# Reading an antibody interface with a bacterial helix-turn-helix protein

The target is a bacterial HTH cro/C1-type domain-containing protein: MLFRRIRDLREDKDLNQSAIAGYLGIDQSTYSGYELGKVNVPIEALMKLADFHAVSLDYLTGRTNVKQAYPKE

The starting binder is an antibody Fv: VH: EVQLVQSGAEVKKPGSSVKVSCKASGYTSNRNVVSWVRQAPGQGLEWMGEILTIVDYAYYAQKFQGRVTITADESTSTAYMELSSLRSEDTAVYYCARKDLIKHKPPYWGQGTLVTVSS VL: NFMLTQPHSVSESPGKTVTISCTRSSGSIGSMPVQWYQQRPGSAPTTVIYRNSNRPSGVPDRFSGSIDSSSNSASLTISGLKTEDEADYYCQSRDKKDPNVVFGGGTKLTVL

Computed backbone of the complex, before any changes:
Amino acid sequence: MLFRRIRDLREDKDLNQSAIAGYLGIDQSTYSGYELGKVNVPIEALMKLADFHAVSLDYLTGRTNVKQAYPKE
Amino acid sequence: EVQLVQSGAEVKKPGSSVKVSCKASGYTSNRNVVSWVRQAPGQGLEWMGEILTIVDYAYYAQKFQGRVTITADESTSTAYMELSSLRSEDTAVYYCARKDLIKHKPPYWGQGTLVTVSS
Amino acid sequence: NFMLTQPHSVSESPGKTVTISCTRSSGSIGSMPVQWYQQRPGSAPTTVIYRNSNRPSGVPDRFSGSIDSSSNSASLTISGLKTEDEADYYCQSRDKKDPNVVFGGGTKLTVL
Repeated sequence: MLFRRIRDLREDKDLNQSAIAGYLGIDQSTYSGYELGKVNVPIEALMKLADFHAVSLDYLTGRTNVKQAYPKE
Repeated sequence: EVQLVQSGAEVKKPGSSVKVSCKASGYTSNRNVVSWVRQAPGQGLEWMGEILTIVDYAYYAQKFQGRVTITADESTSTAYMELSSLRSEDTAVYYCARKDLIKHKPPYWGQGTLVTVSS
Repeated sequence: NFMLTQPHSVSESPGKTVTISCTRSSGSIGSMPVQWYQQRPGSAPTTVIYRNSNRPSGVPDRFSGSIDSSSNSASLTISGLKTEDEADYYCQSRDKKDPNVVFGGGTKLTVL
């Protein structure tokens, strides 16, 4: 499954793939597979990416245009 | 807004080390990148490395690998660049640049720190 | 690794238009965003274009940036030249995969 915002958010921040892979604790090639939709993104990686970019999971996965996450309470 | 203030100019002897600081004022997130770029007299800009502060990961240009160490102290909003085994070719103005990864703004640059290496 | 090649200098009269090129030696120019920095003598650089074509707040709309995939280059265009535009201009990009940042060699703009 392709999540275009994963690549778009990284490019907007002018970060290379190795920087995000380092944050996730994975190889750059695995992260590249996430951006291309060639590798399924584990839910834990999606949660970390949402935290890194400070956006909701729904925004990150394209289910809304609202960036802000729901309150934890 | 964020302002970056770097430590003052330094005169160093060959073979010694220098550590330049870059302090951010104002409220910042821990999701930022601090880059270090130098400029020798009459020359262009040369990237040395950067640190991704949220994971405390530093990345270095191959030319400086083994001689440069970039660190950050979140409690003081200060980043550091230390360059060892100084040579006359290391005489340059050293800039820090800080990019907030949440605000999607262009980086802010420090004022620069002149490091002169002479015998 | 790749290089970004800029002309060493360009000059043009006030009120005219100048374009500064930035050609990438390997890999696609479109693989990562291109930034443009202005540096006046004795000053730190400032961003005039980021993410290929975006202007930071406070940068006049006479500054524009573009990408051309066919020539594998980026361009900074300054219209309505003013004497205050006299500065050094640097393009900058990154490697998509690995942590490597490259600056062009810089272009000295003279406004005659």

Binder residues are marked HC (heavy chain) or LC (light chain) and numbered sequentially along each chain, without an antibody numbering scheme. Unmarked residues belong to the target.

The site centres on the target's D14–L15–N16 loop and its flanking helices. The light chain follows the stretch from D12 to S18, while the heavy chain reaches K13 and a patch around G22, Y23 and F52. Every structure and binding outcome here comes from computation, not experiment. Each step mutates the best design so far, called the baseline.

## Step 1: HC Y59→F / HC K99→Q

This pair is predicted to bind worse than the start. HC K99 hydrogen-bonds to the backbone of K13 and D14, which the shorter, neutral glutamine hardly reaches. That loss probably outweighs the closer fit of HC F59 against S18 and A19.

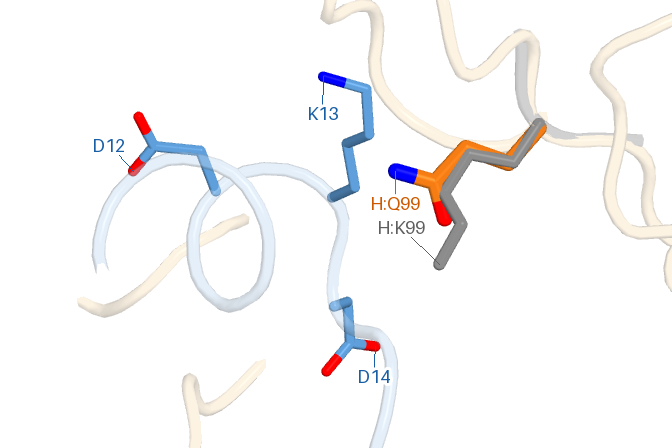
HC K99→Q beside target D12, K13 and D14, with the old side chain gray, the new one orange and the target blue. Dashes in these pictures mark polar contacts in a single prediction; the discussion ignores those that don't recur across predictions.

## Step 2: HC Y57→H / LC R94→E

Predicted binding is again worse. LC R94 forms a salt bridge with D14 and bonds to its backbone, whereas glutamate does neither and brings a like charge nearby. HC H57 also gives up the tyrosine's contact with G22, so both mutations may contribute.

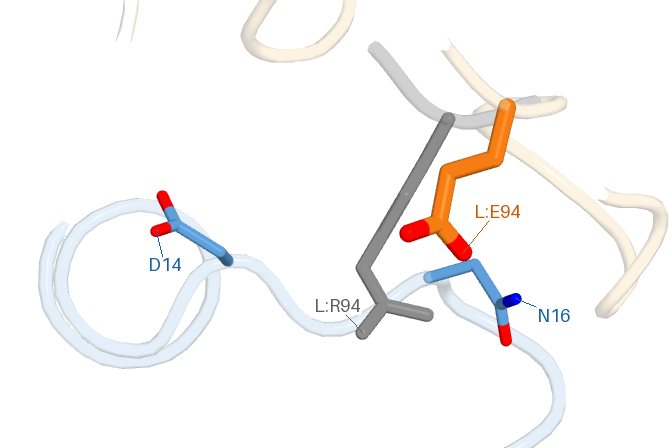
LC R94→E with target D14 and N16.

## Step 3: LC P33→K / LC P99→T

Replacing these prolines gives a design predicted to bind better, and it becomes the baseline. Both only graze the target. LC K33 now rests against D14 and bonds to it through the binder's backbone, plausibly using the amide hydrogen that proline lacks. LC T99 settles against N16 and S18.

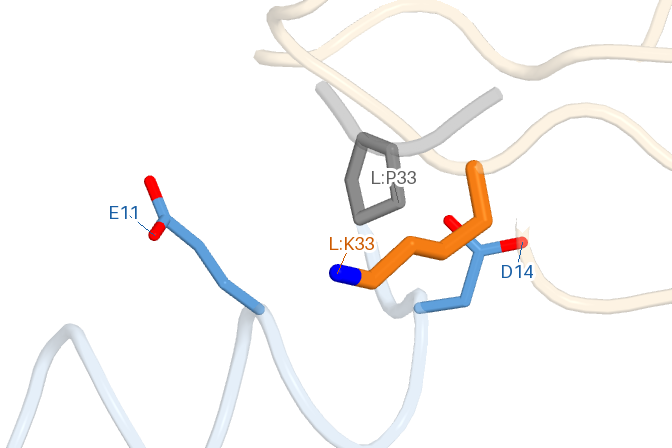
LC P33→K with target E11 and D14.

## Step 4: LC R94→H / LC K96→S

This variant is predicted to bind far worse. LC H94 keeps the hydrogen bond to the D14 backbone but loses the salt bridge and packing. LC S96 likewise keeps its backbone bond to Q17 but no longer lies against it. Those hydrogen bonds alone seem insufficient.

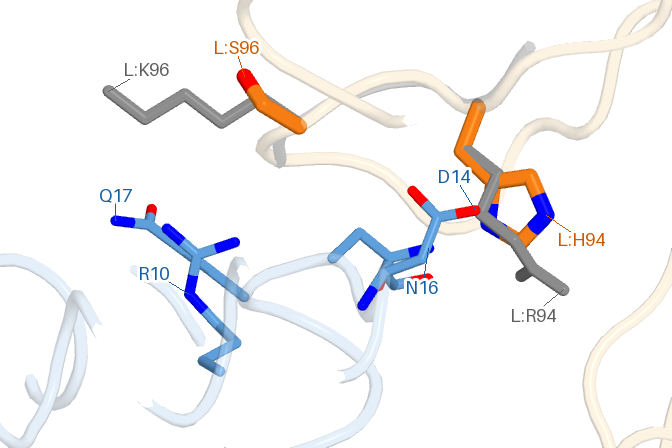
LC R94→H / LC K96→S with target R10, D14, N16 and Q17.

## Step 5: HC L101→F / LC T99→A

The prediction here is worse binding. HC F101 retains the leucine's contacts with K13 and L15 and adds F52, while the small LC A99 largely lets go of N16 and S18. The ring may fit less well despite its reach, or the threonine may be missed.

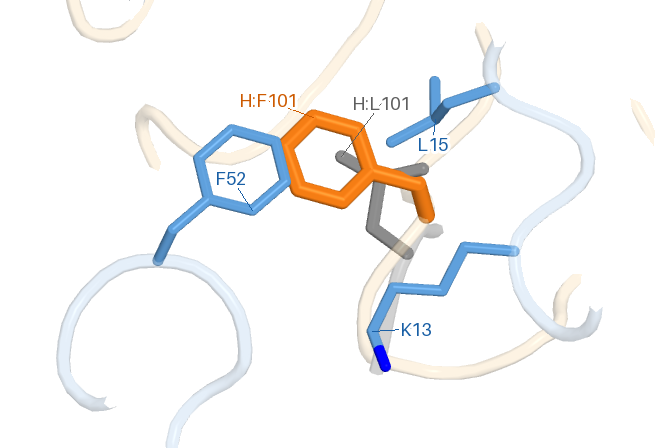
HC L101→F with target K13, L15 and F52.

## Step 6: HC N32→S / HC K99→R

With these mutations the Fv is predicted to bind better, and both carry forward. In the outgoing baseline, HC K99 bonds only to the K13 backbone, while arginine's broader head also reaches that of D14. HC position 32 has no stable contact either way, making arginine the likelier, though unproven, cause.

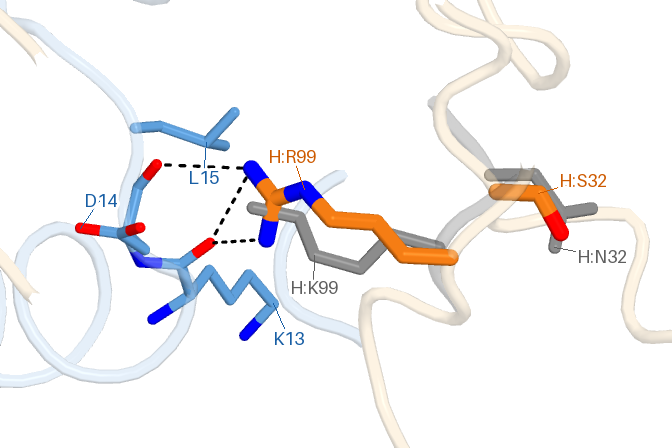
HC K99→R / HC N32→S with target K13, D14 and L15.

## Step 7: HC R99→Y / LC K96→D

Predicted binding becomes far worse. HC Y99 loses the bonds to the K13 and D14 backbone. LC D96 keeps its backbone bond to Q17 but loses the packing there, suggesting that aspartate, like serine, is too short.

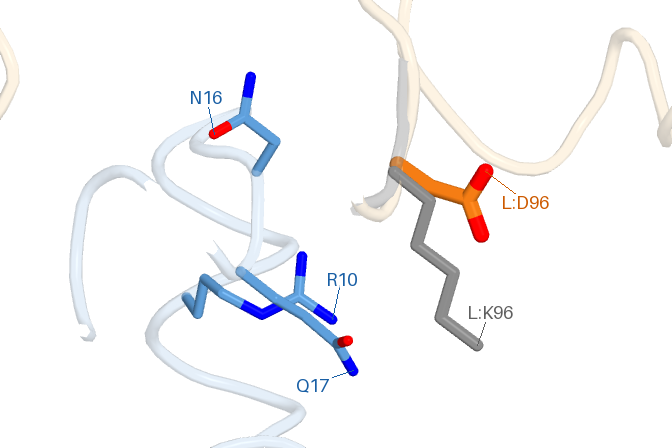
LC K96→D with target R10, N16 and Q17.

## Step 8: LC M32→H / LC R94→E

This combination is also predicted to bind far worse. LC E94 abandons D14, as does LC K33, while LC H32 trades the methionine's L15 contact for a bond to the D14 backbone. LC R51 picks up a salt bridge with D14, but apparently cannot compensate.

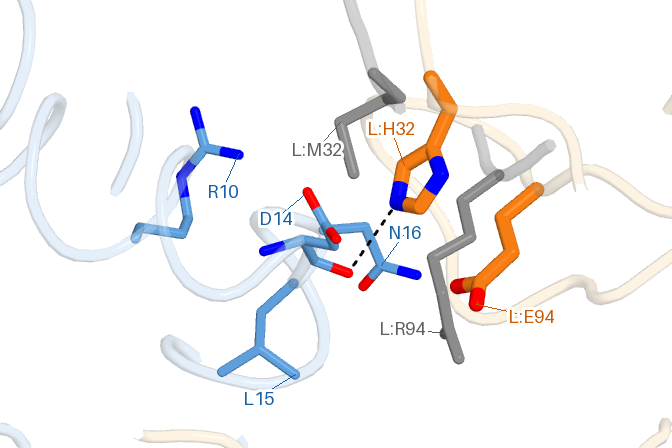
LC M32→H / LC R94→E with target R10, D14, L15 and N16.

## Step 9: HC L101→K / LC D98→H

The result is far worse predicted binding. HC K101 shifts from L15 to F52 and stays against K13, putting a positive charge beside another where a nonpolar side chain sat. That looks costly. LC H98 preserves the backbone bond to N16, though removing the aspartate's charge could matter too.

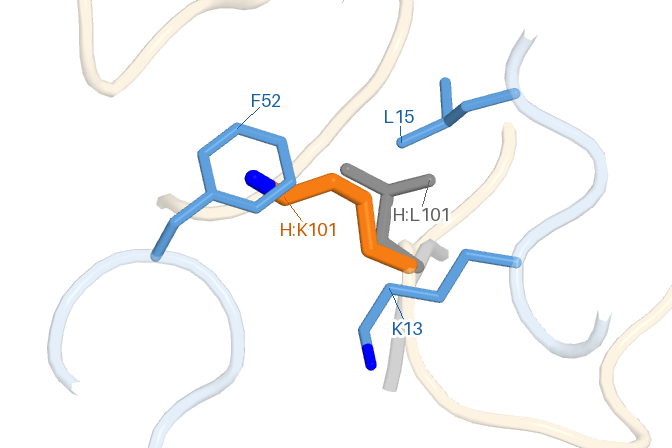
HC L101→K with target K13, L15 and F52.

## Step 10: HC V55→L / HC H104→N

This design is predicted to bind worse. HC V55 touches both Y23 and F52, but the larger leucine keeps only Y23. HC N104 loses the histidine's hydrogen bond to D12. Either loss could explain the decline.

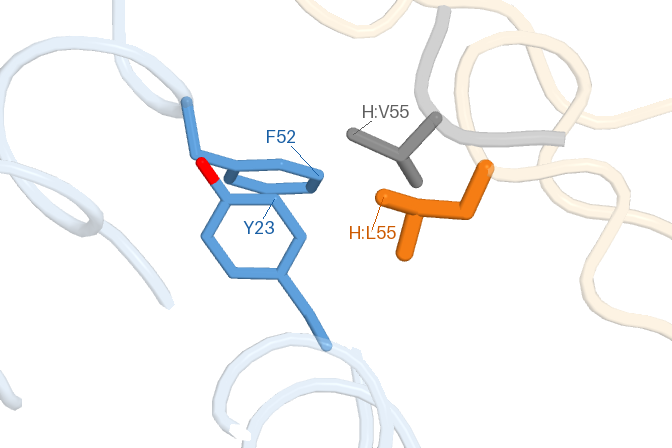
HC V55→L with target Y23 and F52.

## Step 11: HC R99→K / LC K33→P

Restoring these starting residues makes predicted binding worse. LC P33 touches E11 and D14 but loses the backbone bond to D14, and nearby bonds to D12 disappear. HC K99 keeps the arginine's hydrogen bonds here and even adds a salt bridge with D14, so the contacts point more toward the proline.

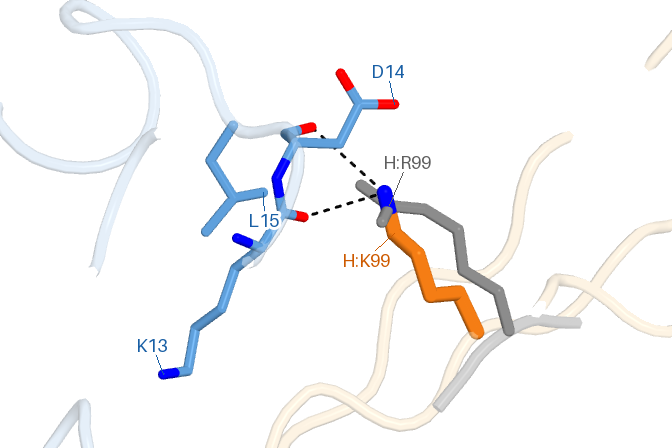
HC R99→K with target K13, D14 and L15.

## Step 12: HC R31→H / LC M32→Y

The pair is predicted to bind far worse. HC H31 leans on F52 but loses the arginine's bonds to the D51 and F52 backbone. LC Y32 bonds to R10 instead of covering D14 and L15. The light chain's hold on N16 and S18 also loosens, perhaps to accommodate the bulkier ring.

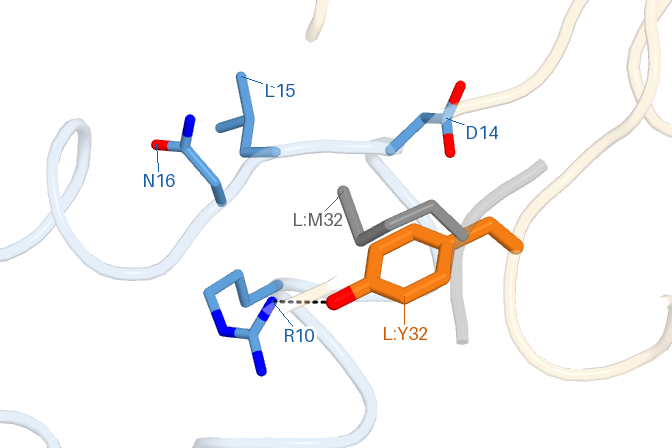
LC M32→Y with target R10, D14, L15 and N16.

## Step 13: LC K33→S / LC K97→Q

Without these lysines, the Fv is predicted to bind worse. LC S33 keeps the backbone bond to D14 and swaps packing for another hydrogen bond, while LC Q97 preserves the contacts with S18 and Q28. Losing length and positive charge beside D14 is a plausible cause.

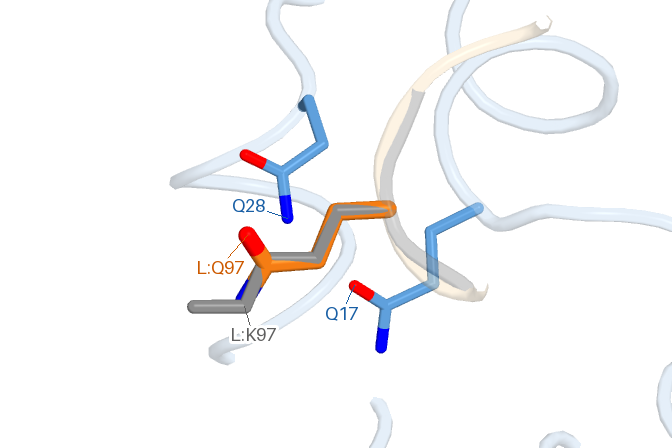
LC K97→Q with target Q17 and Q28.

## Step 14: HC I54→F / HC I102→D

This variant is predicted to bind better and becomes the baseline. Neither isoleucine engages the target much in the previous one. Now HC F54 meets the aromatic F52, and HC D102 forms a salt bridge with K13. Together they seem to outweigh HC R31 losing D51 and A54 and sitting near the like-charged K13.

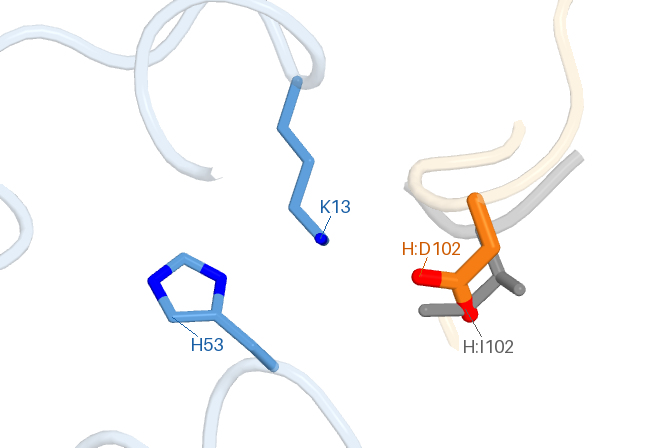
HC I102→D with target K13 and H53.

## Step 15: LC K97→I / LC T99→P

Predicted binding is about the same, so the baseline stays. LC I97 still touches Q28 and bonds to S18 through its backbone, which needs no lysine. LC P99 gives up most contact with N16, S18 and A19, hinting that the threonine matters less than its contacts suggest.

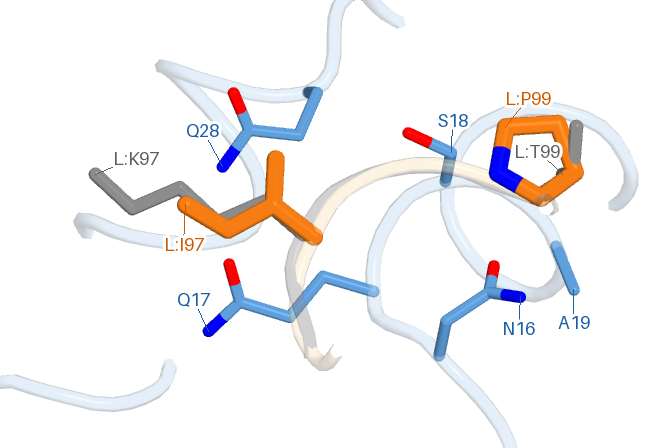
LC K97→I / LC T99→P with target N16, Q17, S18, A19 and Q28.

## Step 16: LC K96→W / LC N100→H

These mutations leave predicted binding essentially unchanged and are not kept. Unlike serine and aspartate, LC W96 preserves both the backbone bond and the packing with Q17. LC position 100 only brushes N16 with either side chain.

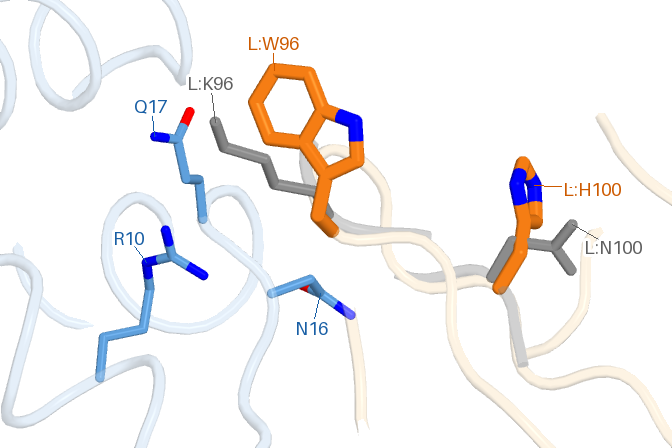
LC K96→W / LC N100→H with target R10, N16 and Q17.

## The best design

The step 14 design ranks highest and is predicted to bind far better than the start. It carries HC N32→S / HC I54→F / HC K99→R / HC I102→D / LC P33→K / LC P99→T.

Its sequence is: VH: EVQLVQSGAEVKKPGSSVKVSCKASGYTSNRSVVSWVRQAPGQGLEWMGEILTFVDYAYYAQKFQGRVTITADESTSTAYMELSSLRSEDTAVYYCARRDLDKHKPPYWGQGTLVTVSS VL: NFMLTQPHSVSESPGKTVTISCTRSSGSIGSMKVQWYQQRPGSAPTTVIYRNSNRPSGVPDRFSGSIDSSSNSASLTISGLKTEDEADYYCQSRDKKDTNVVFGGGTKLTVL

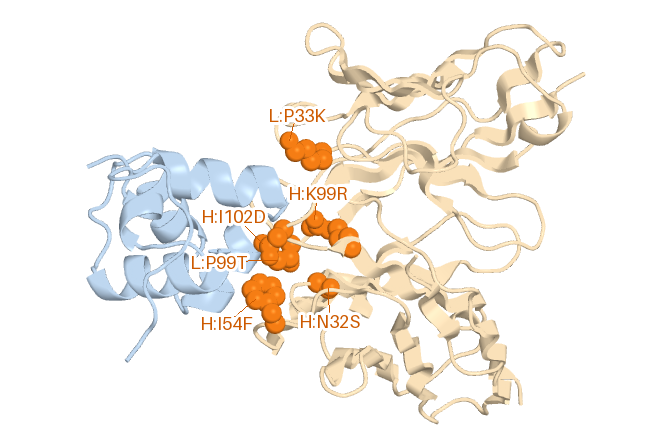
The final complex, with the target pale blue, the binder pale orange and side chains that differ from the start as orange spheres.

## What this target wants

Because the mutations come in pairs, preferences at single positions are inferences. The predictions chiefly favor long, positive side chains around D14: LC R94 for the salt bridge, HC R99 for bonds to the target backbone, and LC K33 for packing and a free backbone amide. Alongside them, HC D102 offers K13 an opposite charge and HC H104 bonds to D12.

They also favor flexible nonpolar residues over L15, namely LC M32 and HC L101. Around F52, the preferred set is aromatic HC F54, compact HC V55 and hydrogen-bonding HC R31. LC positions 96 to 98 grip N16 through S18 mainly by their backbone and allow some variety, provided LC position 96 is large enough to lie against Q17.

The predictions disfavor acid at LC position 94, positive charge at HC position 101, proline at LC position 33, aromatic rings at LC position 32, and replacements at HC positions 31 or 99 that lose hold of the target backbone.